The target is a DUF86 domain-containing protein from Aurantimicrobium.

Target sequence: MVRRAYARYVDIQQACLAIERYAAESDIDEGMKFDAIRMRPVENGEAVKGLSKAERDATPEIPWNMISGMRDHLAHRYWDTAQPIVMNAATREIPVLLVAVTNVINTSQQEERDQYQ

Starting antibody Fv, with heavy and light chains each numbered sequentially: VH: QITLKESGPTLVKPTQTLTLTCTVSGFNLSQSLMHWIRQPPGKALEWLGVIWRNGGTSYNAAFMSRLTITKDNSKNQVVLTMNNMDPVDTATYYCARSVLLPYFIDYWGQGTLVTVSS VL: DIQMTQSPSSLSASVGDRVTITCKASQDIDDYLAWYQQKPGKAPKLLIYDASNRWTGVPDRFSGSGYGTDFTFTISSLQPEDIATYFCQQYDDYPLTFGQGTKLEIK

The two are predicted to dock like this:
């Protein structure tokens, strides 16, 4: 059984993993890190659109406002305001989001196993 | 196998408090979302509320002033408390489980009829 | 609150017939809709989730379709054991709400 919302959570997880990988890169400057990262929060925002209000309310451990906030800052074209905010979230908030999303994914996998056979 | 079973009084008097217990097995209550839903005789099902994994709750606004849902993960129990019962609250009361992604109800208890009368 | 309007309220059909039940939401709920079967004296059972996906163990004769506000549930070839009340339920937003049900009988 393939659940559509499960795929949205996997999309968020993968975007978070990419952000962490680029943020930890030691061989590039902060501007290059930002360029590599900047589309991932947009992908997270698009994935959230594929989730119901009831489902989001049922998983309050996920920082839904942070996802919206990062995407909103990337609509702003001034480097001096968007880059520091996005890069701060990448180091401080994305790890929290990644843990929370991974926990929901693992729970959903266990629920599928429990009800099948 | 997943089972849910409601238990409690079948008759309460007006103004009294109803307490129903849902005892579950075959799944991890601490990782699950649990609902209370009722069906008055001959009428549509009414959602009462949900208790989430972290113990937080959401209640139907029509009932929230007199409704409490709690759980004890170690006892595999979810408890509905409904104050100030009235004859219009006569219904079959169900507990139910929902899966986390996507959010829908996949297992229901057998239900228990609660009659509210003098 | 999202209102679910289901039709018909009752339906009589013969074994082998194609049966169609509709459910209309008062606002766009994408495909966050489930269909349940409830036999007399029994708990409801999930048949269809996300408007069109059969739950595990549900026979192929049960299907669902729709997106947005208009949804259809179909039994392609009615069997004697399908006597039940069928109802839809939306899970786009709280409070969760249900259609009033369709009582299905065999002629």
């Amino acid at each position: 059984m393939v659940r559509r919302a499960y795929a949205r959570y996997v999309d968020i997880q993968q975007a978070c993993l990419a952000i962490e990988r680029y943020a930890a890169e030691s061989d590039i400057d902060e501007g290059m890190k930002f360029d590599a990262i900047r589309m991932r929060p947009v992908e997270n925002g698009e994935a959230v659109k594929g989730l119901s209000k009831a489902e989001r309310d049922a998983t309050p451990e996920i920082p839904w406002n942070m996802i919206s906030g990062m995407r909103d800052h990337l609509a702003h074209r001034y480097w001096d305001t968007a880059q520091p905010i996005v890069m701060n979230a990448a180091t401080r908030e994305i790890p929290v989001l990644l843990v929370a999303v991974t926990n929901v994914i693992n729970t959903s996998q266990q629920e599928e196993r429990d009800q099948y056979q | 196998q997943i089972t849910l079973k409601e238990s409690g009084p079948t008759l309460v008097k007006p103004t009294q408090t109803l307490t129903l217990t849902c005892t579950v097995s075959g799944f991890n209550l601490s990782q699950s979302l649990m609902h209370w839903i009722r069906q008055p005789p001959g009428k549509a099902l009414e959602w009462l509320g949900v208790i989430w994994r972290n113990g937080g709750t959401s209640y139907n606004a029509a009932f929230m002033s007199r409704l409490t849902i709690t759980k004890d993960n170690s006892k595999n129990q979810v408890v509905l408390t409904m104050n100030n019962m009235d004859p219009v609250d006569t219904a079959t009361y169900y507990c139910a489980r929902s899966v986390l992604l996507p959010y829908f109800i996949d297992y229901w208890g057998q239900g228990t009829l609660v009659t509210v009368s003098s | 609150d999202i209102q679910m309007t289901q039709s018909p309220s009752s339906l009589s059909a013969s074994v082998g017939d194609r049966v169609t039940i509709t459910c209309k939401a008062s606002q766009d709920i994408d495909d966050y809709l489930a269909w349940y079967q409830q036999k007399p004296g029994k708990a409801p059972k999930l048949l269809i989730y996300d408007a069109s996906n059969r739950w595990t163990g549900v026979p192929d004769r049960f299907s669902g379709s729709g997106y947005g506000t208009d949804f259809t549930f179909t039994i392609s070839s009615l069997q004697p054991e399908d006597i039940a009340t069928y109802f839809c339920q939306q899970y786009d937003d709280y409070p969760l709400t249900f259609g009033q049900g369709t009582k299905l009988e065999i002629k």

All structures and outcomes here are computed predictions, and real binding may differ.

## Trial 1: heavy 100 and 103

Heavy p.Leu100Lys/p.Tyr103Lys was predicted to impair binding relative to the starting design, which remained the reference. Heavy Leu100 had rested against target Thr59, Val104 and Thr107, and heavy Tyr103 against target Ala54 and Glu55. The variant could not be placed reliably. Lysine may suit these packing roles poorly, but neither change was tested alone.

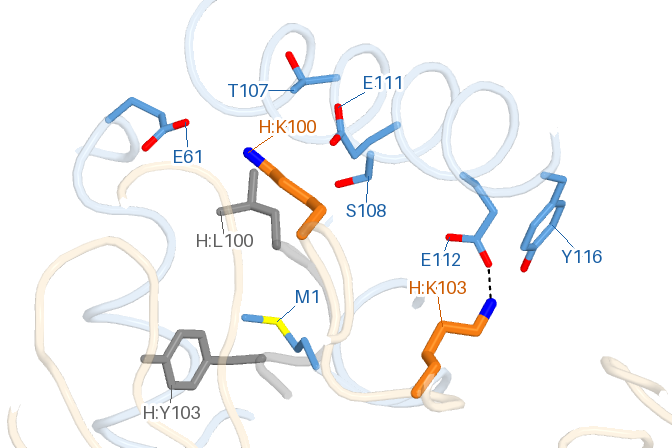
Heavy p.Leu100Lys/p.Tyr103Lys, with old side chains in gray, new ones in orange and target residues, including Glu61, Thr107 and Glu111, in blue. Dashes in these pictures mark polar contacts in a single prediction; the text follows the consensus of the predictions, so the two can differ.

## Trial 2: heavy 31

With heavy p.Gln31Ile, the antibody was expected to be a weaker binder. Glutamine had hydrogen-bonded to target Thr107, which an isoleucine side chain cannot do. That loss is a plausible cause, though no dependable structure was available to check it.

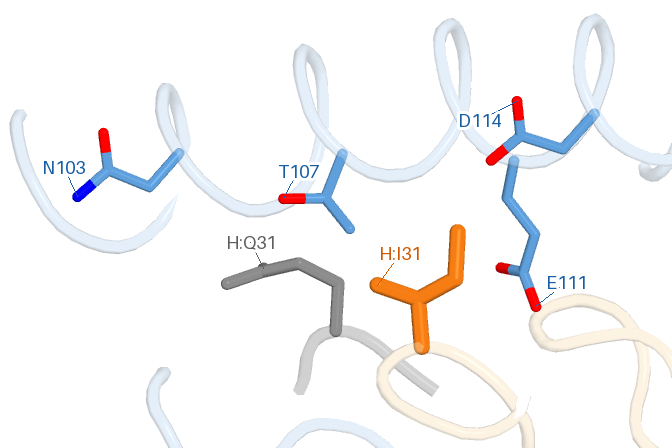
Heavy p.Gln31Ile with target Asn103, Thr107 and Glu111.

## Trial 3: heavy 31 and 99

Heavy p.Gln31Ile/p.Val99Arg was predicted to improve binding and became the reference. Heavy Val99 had only grazed the target. Arginine formed salt bridges with target Glu111 and Glu112 and a hydrogen bond to Gln115, despite lying near the target's positive Arg3. Heavy Ile31 leaned on target Thr107. Since isoleucine alone had been unfavorable, the gain points to arginine reaching this acidic stretch of helix.

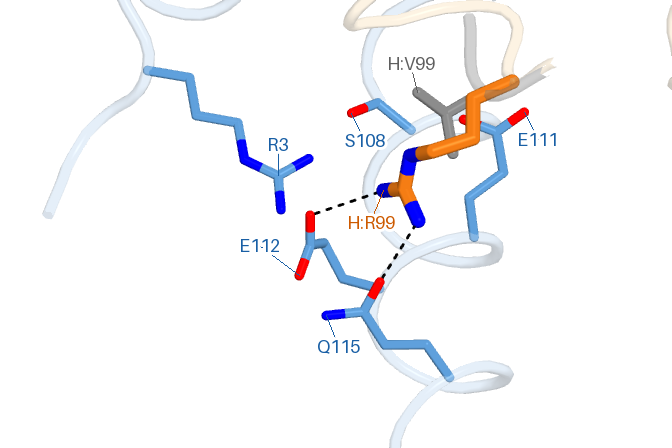
Heavy p.Val99Arg with target Arg3, Glu111, Glu112 and Gln115.

## Trial 4: heavy 52, 53 and 103

A much weaker binder was expected from heavy p.Trp52Tyr/p.Arg53Gly/p.Tyr103Glu. In the reference, heavy Trp52 covered target Asp57 and Ala58, while heavy Arg53 paired with target Glu61 and hydrogen-bonded to Asn103 and Thr107. The variant's placement was uncertain, but glycine cannot supply those side-chain bonds, and heavy Glu103 might repel target Glu55.

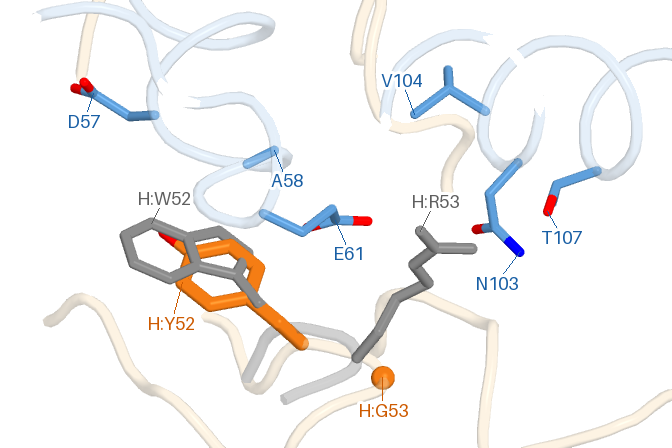
Heavy p.Trp52Tyr/p.Arg53Gly overlaid on the reference pose, with target Asp57, Ala58, Glu61 and Asn103.

## Trial 5: heavy 53 and 100, light 92

Heavy p.Arg53Ser/heavy p.Leu100Met/light p.Asp92Asn was predicted to impair binding. Serine kept none of the arginine's contacts. Methionine still touched target Val104 and Thr107 but lost Thr59 and the backbone hydrogen bond to Glu111. Light Asn92 preserved the backbone bonds to target Lys53 and Ala54, making the heavy changes the likelier cause.

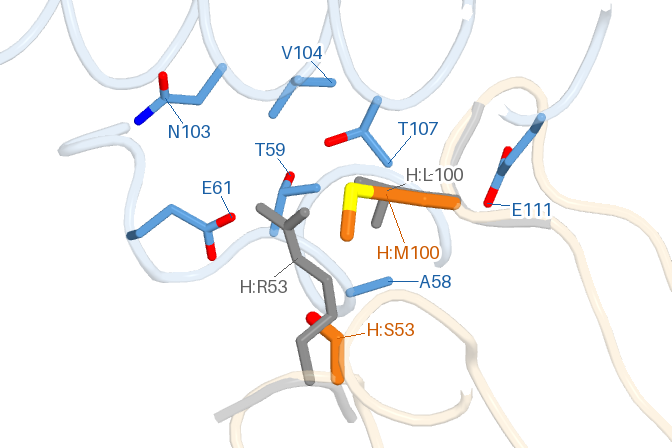
Heavy p.Arg53Ser/p.Leu100Met with target Thr59, Glu61, Val104 and Thr107.

## Trial 6: heavy 100, light 32

The prediction for heavy p.Leu100Arg/light p.Tyr32Ala was greatly impaired binding. Light Tyr32 had lain against target Leu51 and Ser52, hydrogen-bonding to Arg4 and the backbone of Gly50 and Ser52. No trustworthy arrangement emerged. Removing that ring while putting a charge in the leucine's packing site may have loosened both chains' hold.

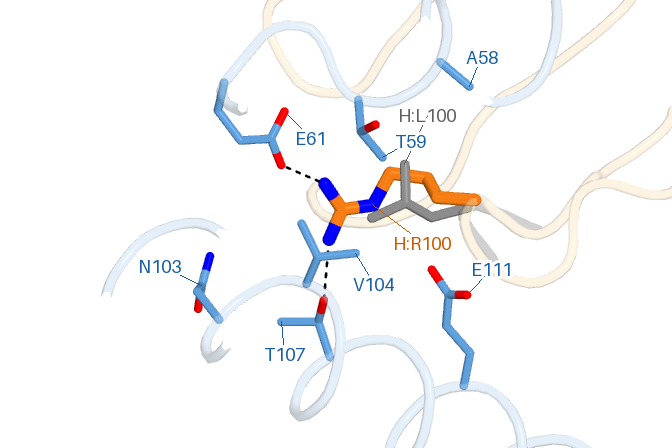
Heavy p.Leu100Arg with target Thr59, Glu61, Val104 and Glu111.

## Trial 7: heavy 99

Heavy p.Arg99Gly was expected to give a far weaker binder. The complex could not be modelled with confidence, but glycine has no side chain to reach target Glu111, Glu112 or Gln115. This single change reinforced the case for heavy Arg99.

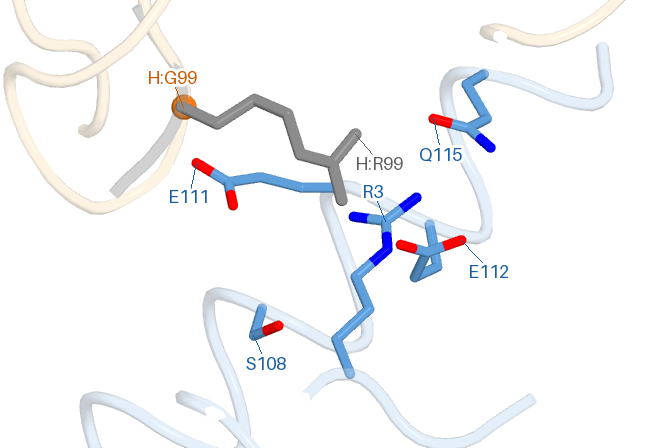
Heavy p.Arg99Gly superimposed on the reference pose, with target Glu111, Glu112 and Gln115.

## Trial 8: heavy 103

On its own, heavy p.Tyr103Arg was predicted to impair binding. Arginine still touched target Glu55 and Ala58, but lost Ala54 and gained no salt bridge. Other contacts slipped too, including that of heavy Leu101 with target Ala5. A flat ring probably fits this alanine-rich surface better than a flexible, charged chain.

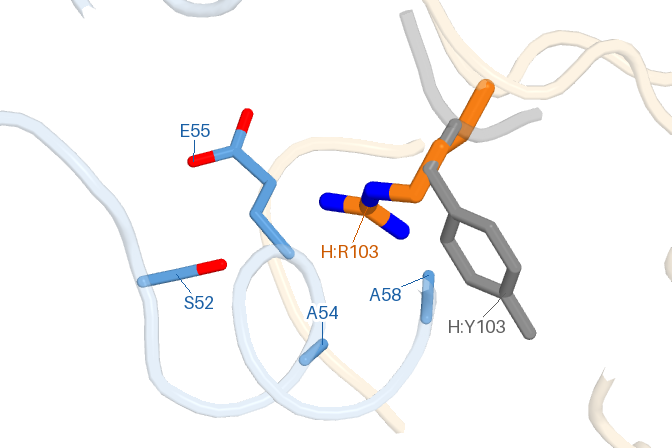
Heavy p.Tyr103Arg with target Ala54, Glu55 and Ala58.

## Trial 9: heavy 53, light 31 and 93

The variant heavy p.Arg53Thr/light p.Asp31Glu/light p.Asp93Lys was expected to be a much weaker binder. Each replaced residue had formed a salt bridge: heavy Arg53 with target Glu61, light Asp31 with target Arg4, and light Asp93 with target Lys53. Removing one charge, moving another and reversing the third probably disrupted that pairing, although no reliable structure showed how.

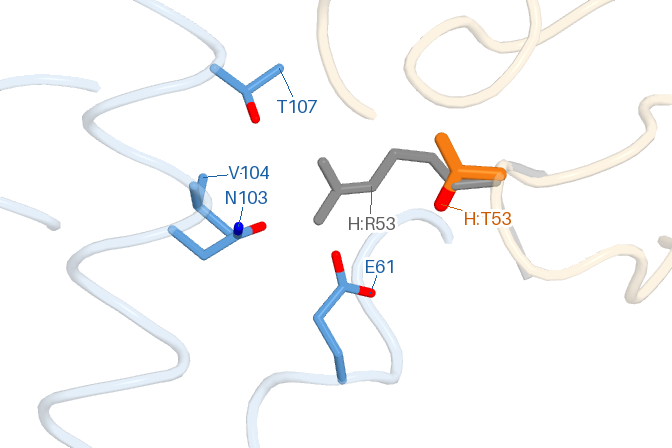
Heavy p.Arg53Thr placed on the reference pose, with target Glu61, Asn103 and Thr107.

## Trial 10: heavy 100 and 102

Heavy p.Leu100Arg/p.Pro102Glu was predicted to impair binding severely. The leucine that had nestled against target Thr59, Val104 and Thr107 again gave way to a charge, and losing proline may have made CDR-H3 floppier. The new contacts were too uncertain to interpret.

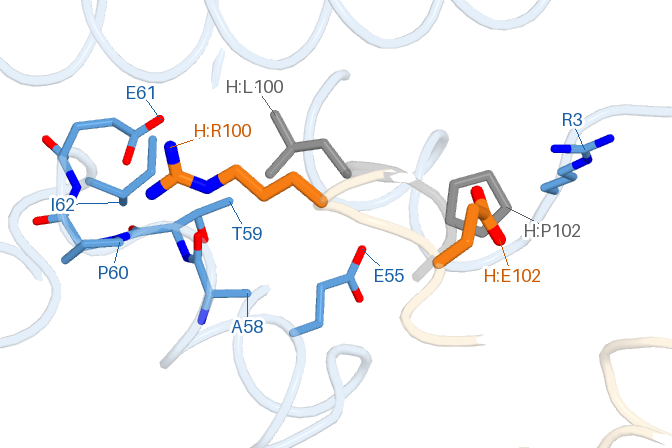
Heavy p.Leu100Arg/p.Pro102Glu overlaid on the reference pose, with target Arg3, Glu55, Thr59 and Glu61.

## Trial 11: heavy 32

A stronger binder was expected from heavy p.Ser32Tyr, which joined the reference. Serine had made no consistent contact, whereas tyrosine lay against target Glu111 and hydrogen-bonded to Asp114. Its extra reach apparently outweighed the lost contacts of heavy Ile31 with target Thr107 and heavy Leu33 with target Ala58, which heavy Leu100 now touched.

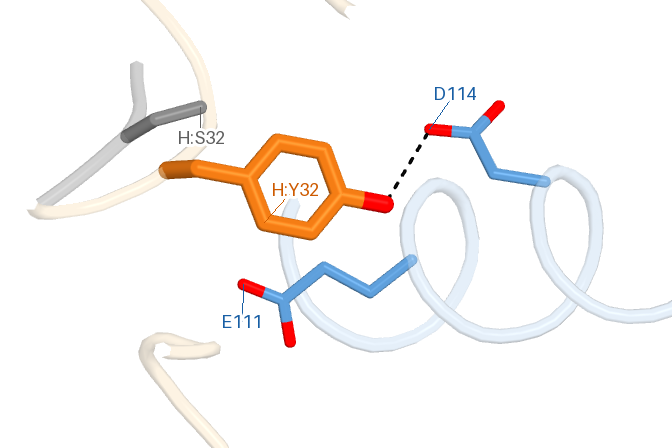
Heavy p.Ser32Tyr with target Glu111 and Asp114.

## Trial 12: heavy 32 and 33, light 92

Heavy p.Tyr32Lys/heavy p.Leu33Ile/light p.Asp92Pro was predicted to improve binding, and all three changes were carried forward. Heavy Lys32 traded the tyrosine's contacts for a salt bridge to target Glu111. Heavy Ile33, like the leucine before it, only brushed target Ala58.

Light Pro92 kept the backbone bonds to target Lys53 and Ala54, while light Tyr32 gained a hydrogen bond to target Glu55 and lost one to Ser52. Both charge pairing and a stiffer CDR-L3 could have helped, but the trial did not separate them.

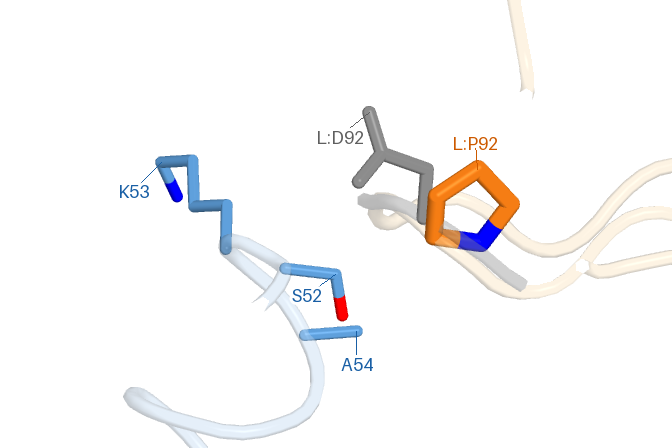
Light p.Asp92Pro with target Ser52, Lys53 and Ala54.

## Trial 13: heavy 100, light 32 and 55

With heavy p.Leu100Arg/light p.Tyr32Gly/light p.Trp55Phe, a far weaker binder was expected. The antibody shifted, and heavy Arg100 formed salt bridges with target Glu61 and Glu111 while giving up the leucine's packing against Thr59 and Val104. Heavy Lys32 lost its bridge, and heavy Arg53 switched from target Glu61 to Glu111. The light changes removed contacts with target Ser52, Glu55 and Gln115. The new charge pairs seemingly could not repay those losses.

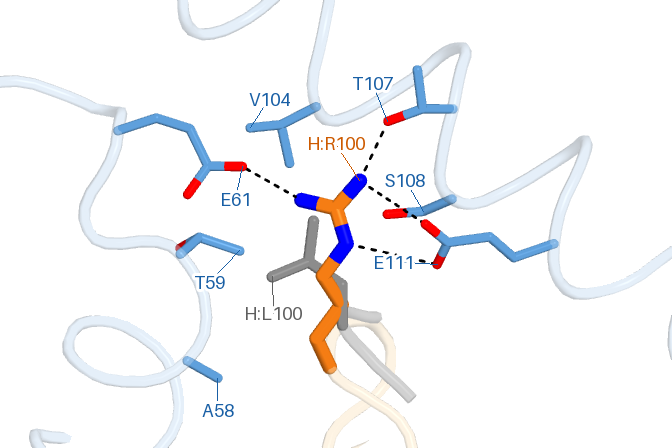
Heavy p.Leu100Arg with target Ala58, Glu61, Val104 and Glu111.

## Trial 14: heavy 102, light 92

Heavy p.Pro102Gly/light p.Pro92Asp was predicted to impair binding. Light Asp92 made the same backbone bonds as proline. Heavy Pro102 had hardly met the target, and glycine added a backbone bond to target Glu55. However, heavy Leu100 lost contact with target Thr59, and heavy Leu101 lost backbone bonds to target Ser108 and Glu111. One or both prolines may therefore help by holding a loop in shape.

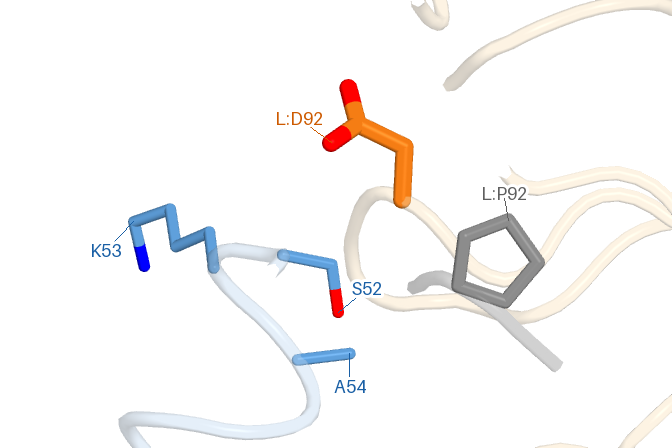
Light p.Pro92Asp with target Ser52, Lys53 and Ala54.

## What the predictions favor

The best design came from trial 12 and differed from the start by heavy p.Gln31Ile/p.Ser32Lys/p.Leu33Ile/p.Val99Arg and light p.Asp92Pro. It was expected to be a much stronger binder than the start, with moderate confidence in the modelled interface.

Its sequence: VH: QITLKESGPTLVKPTQTLTLTCTVSGFNLSIKIMHWIRQPPGKALEWLGVIWRNGGTSYNAAFMSRLTITKDNSKNQVVLTMNNMDPVDTATYYCARSRLLPYFIDYWGQGTLVTVSS VL: DIQMTQSPSSLSASVGDRVTITCKASQDIDDYLAWYQQKPGKAPKLLIYDASNRWTGVPDRFSGSGYGTDFTFTISSLQPEDIATYFCQQYPDYPLTFGQGTKLEIK

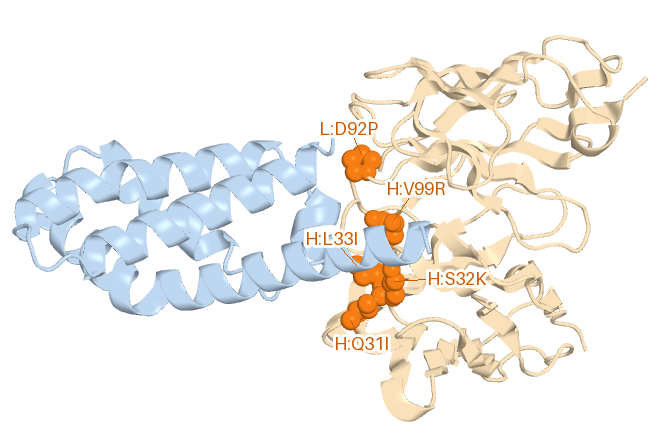
The whole final complex, with the target pale blue, the binder pale orange and side chains that differ from the start as orange spheres.

The predictions favor positive side chains facing the target's glutamates: most clearly heavy Arg99 at target Glu111 and Glu112, along with heavy Lys32 at target Glu111 and heavy Arg53 at target Glu61. They also favor a nonpolar center, with heavy Leu100 against target Thr59, Val104 and Thr107. Heavy Leu101, never varied, extended that packing to target Ala5, Tyr6 and Tyr9.

Along target Ser52 to Ala58, the preferred designs kept aromatic rings at heavy 52, heavy 103 and light 32, though only heavy 103 was tested alone. Prolines at heavy 102 and light 92 may support the loops. The trials argue against charges at heavy 100 or 103, and against cutting heavy Arg53, heavy Arg99 or light Tyr32 down to small residues.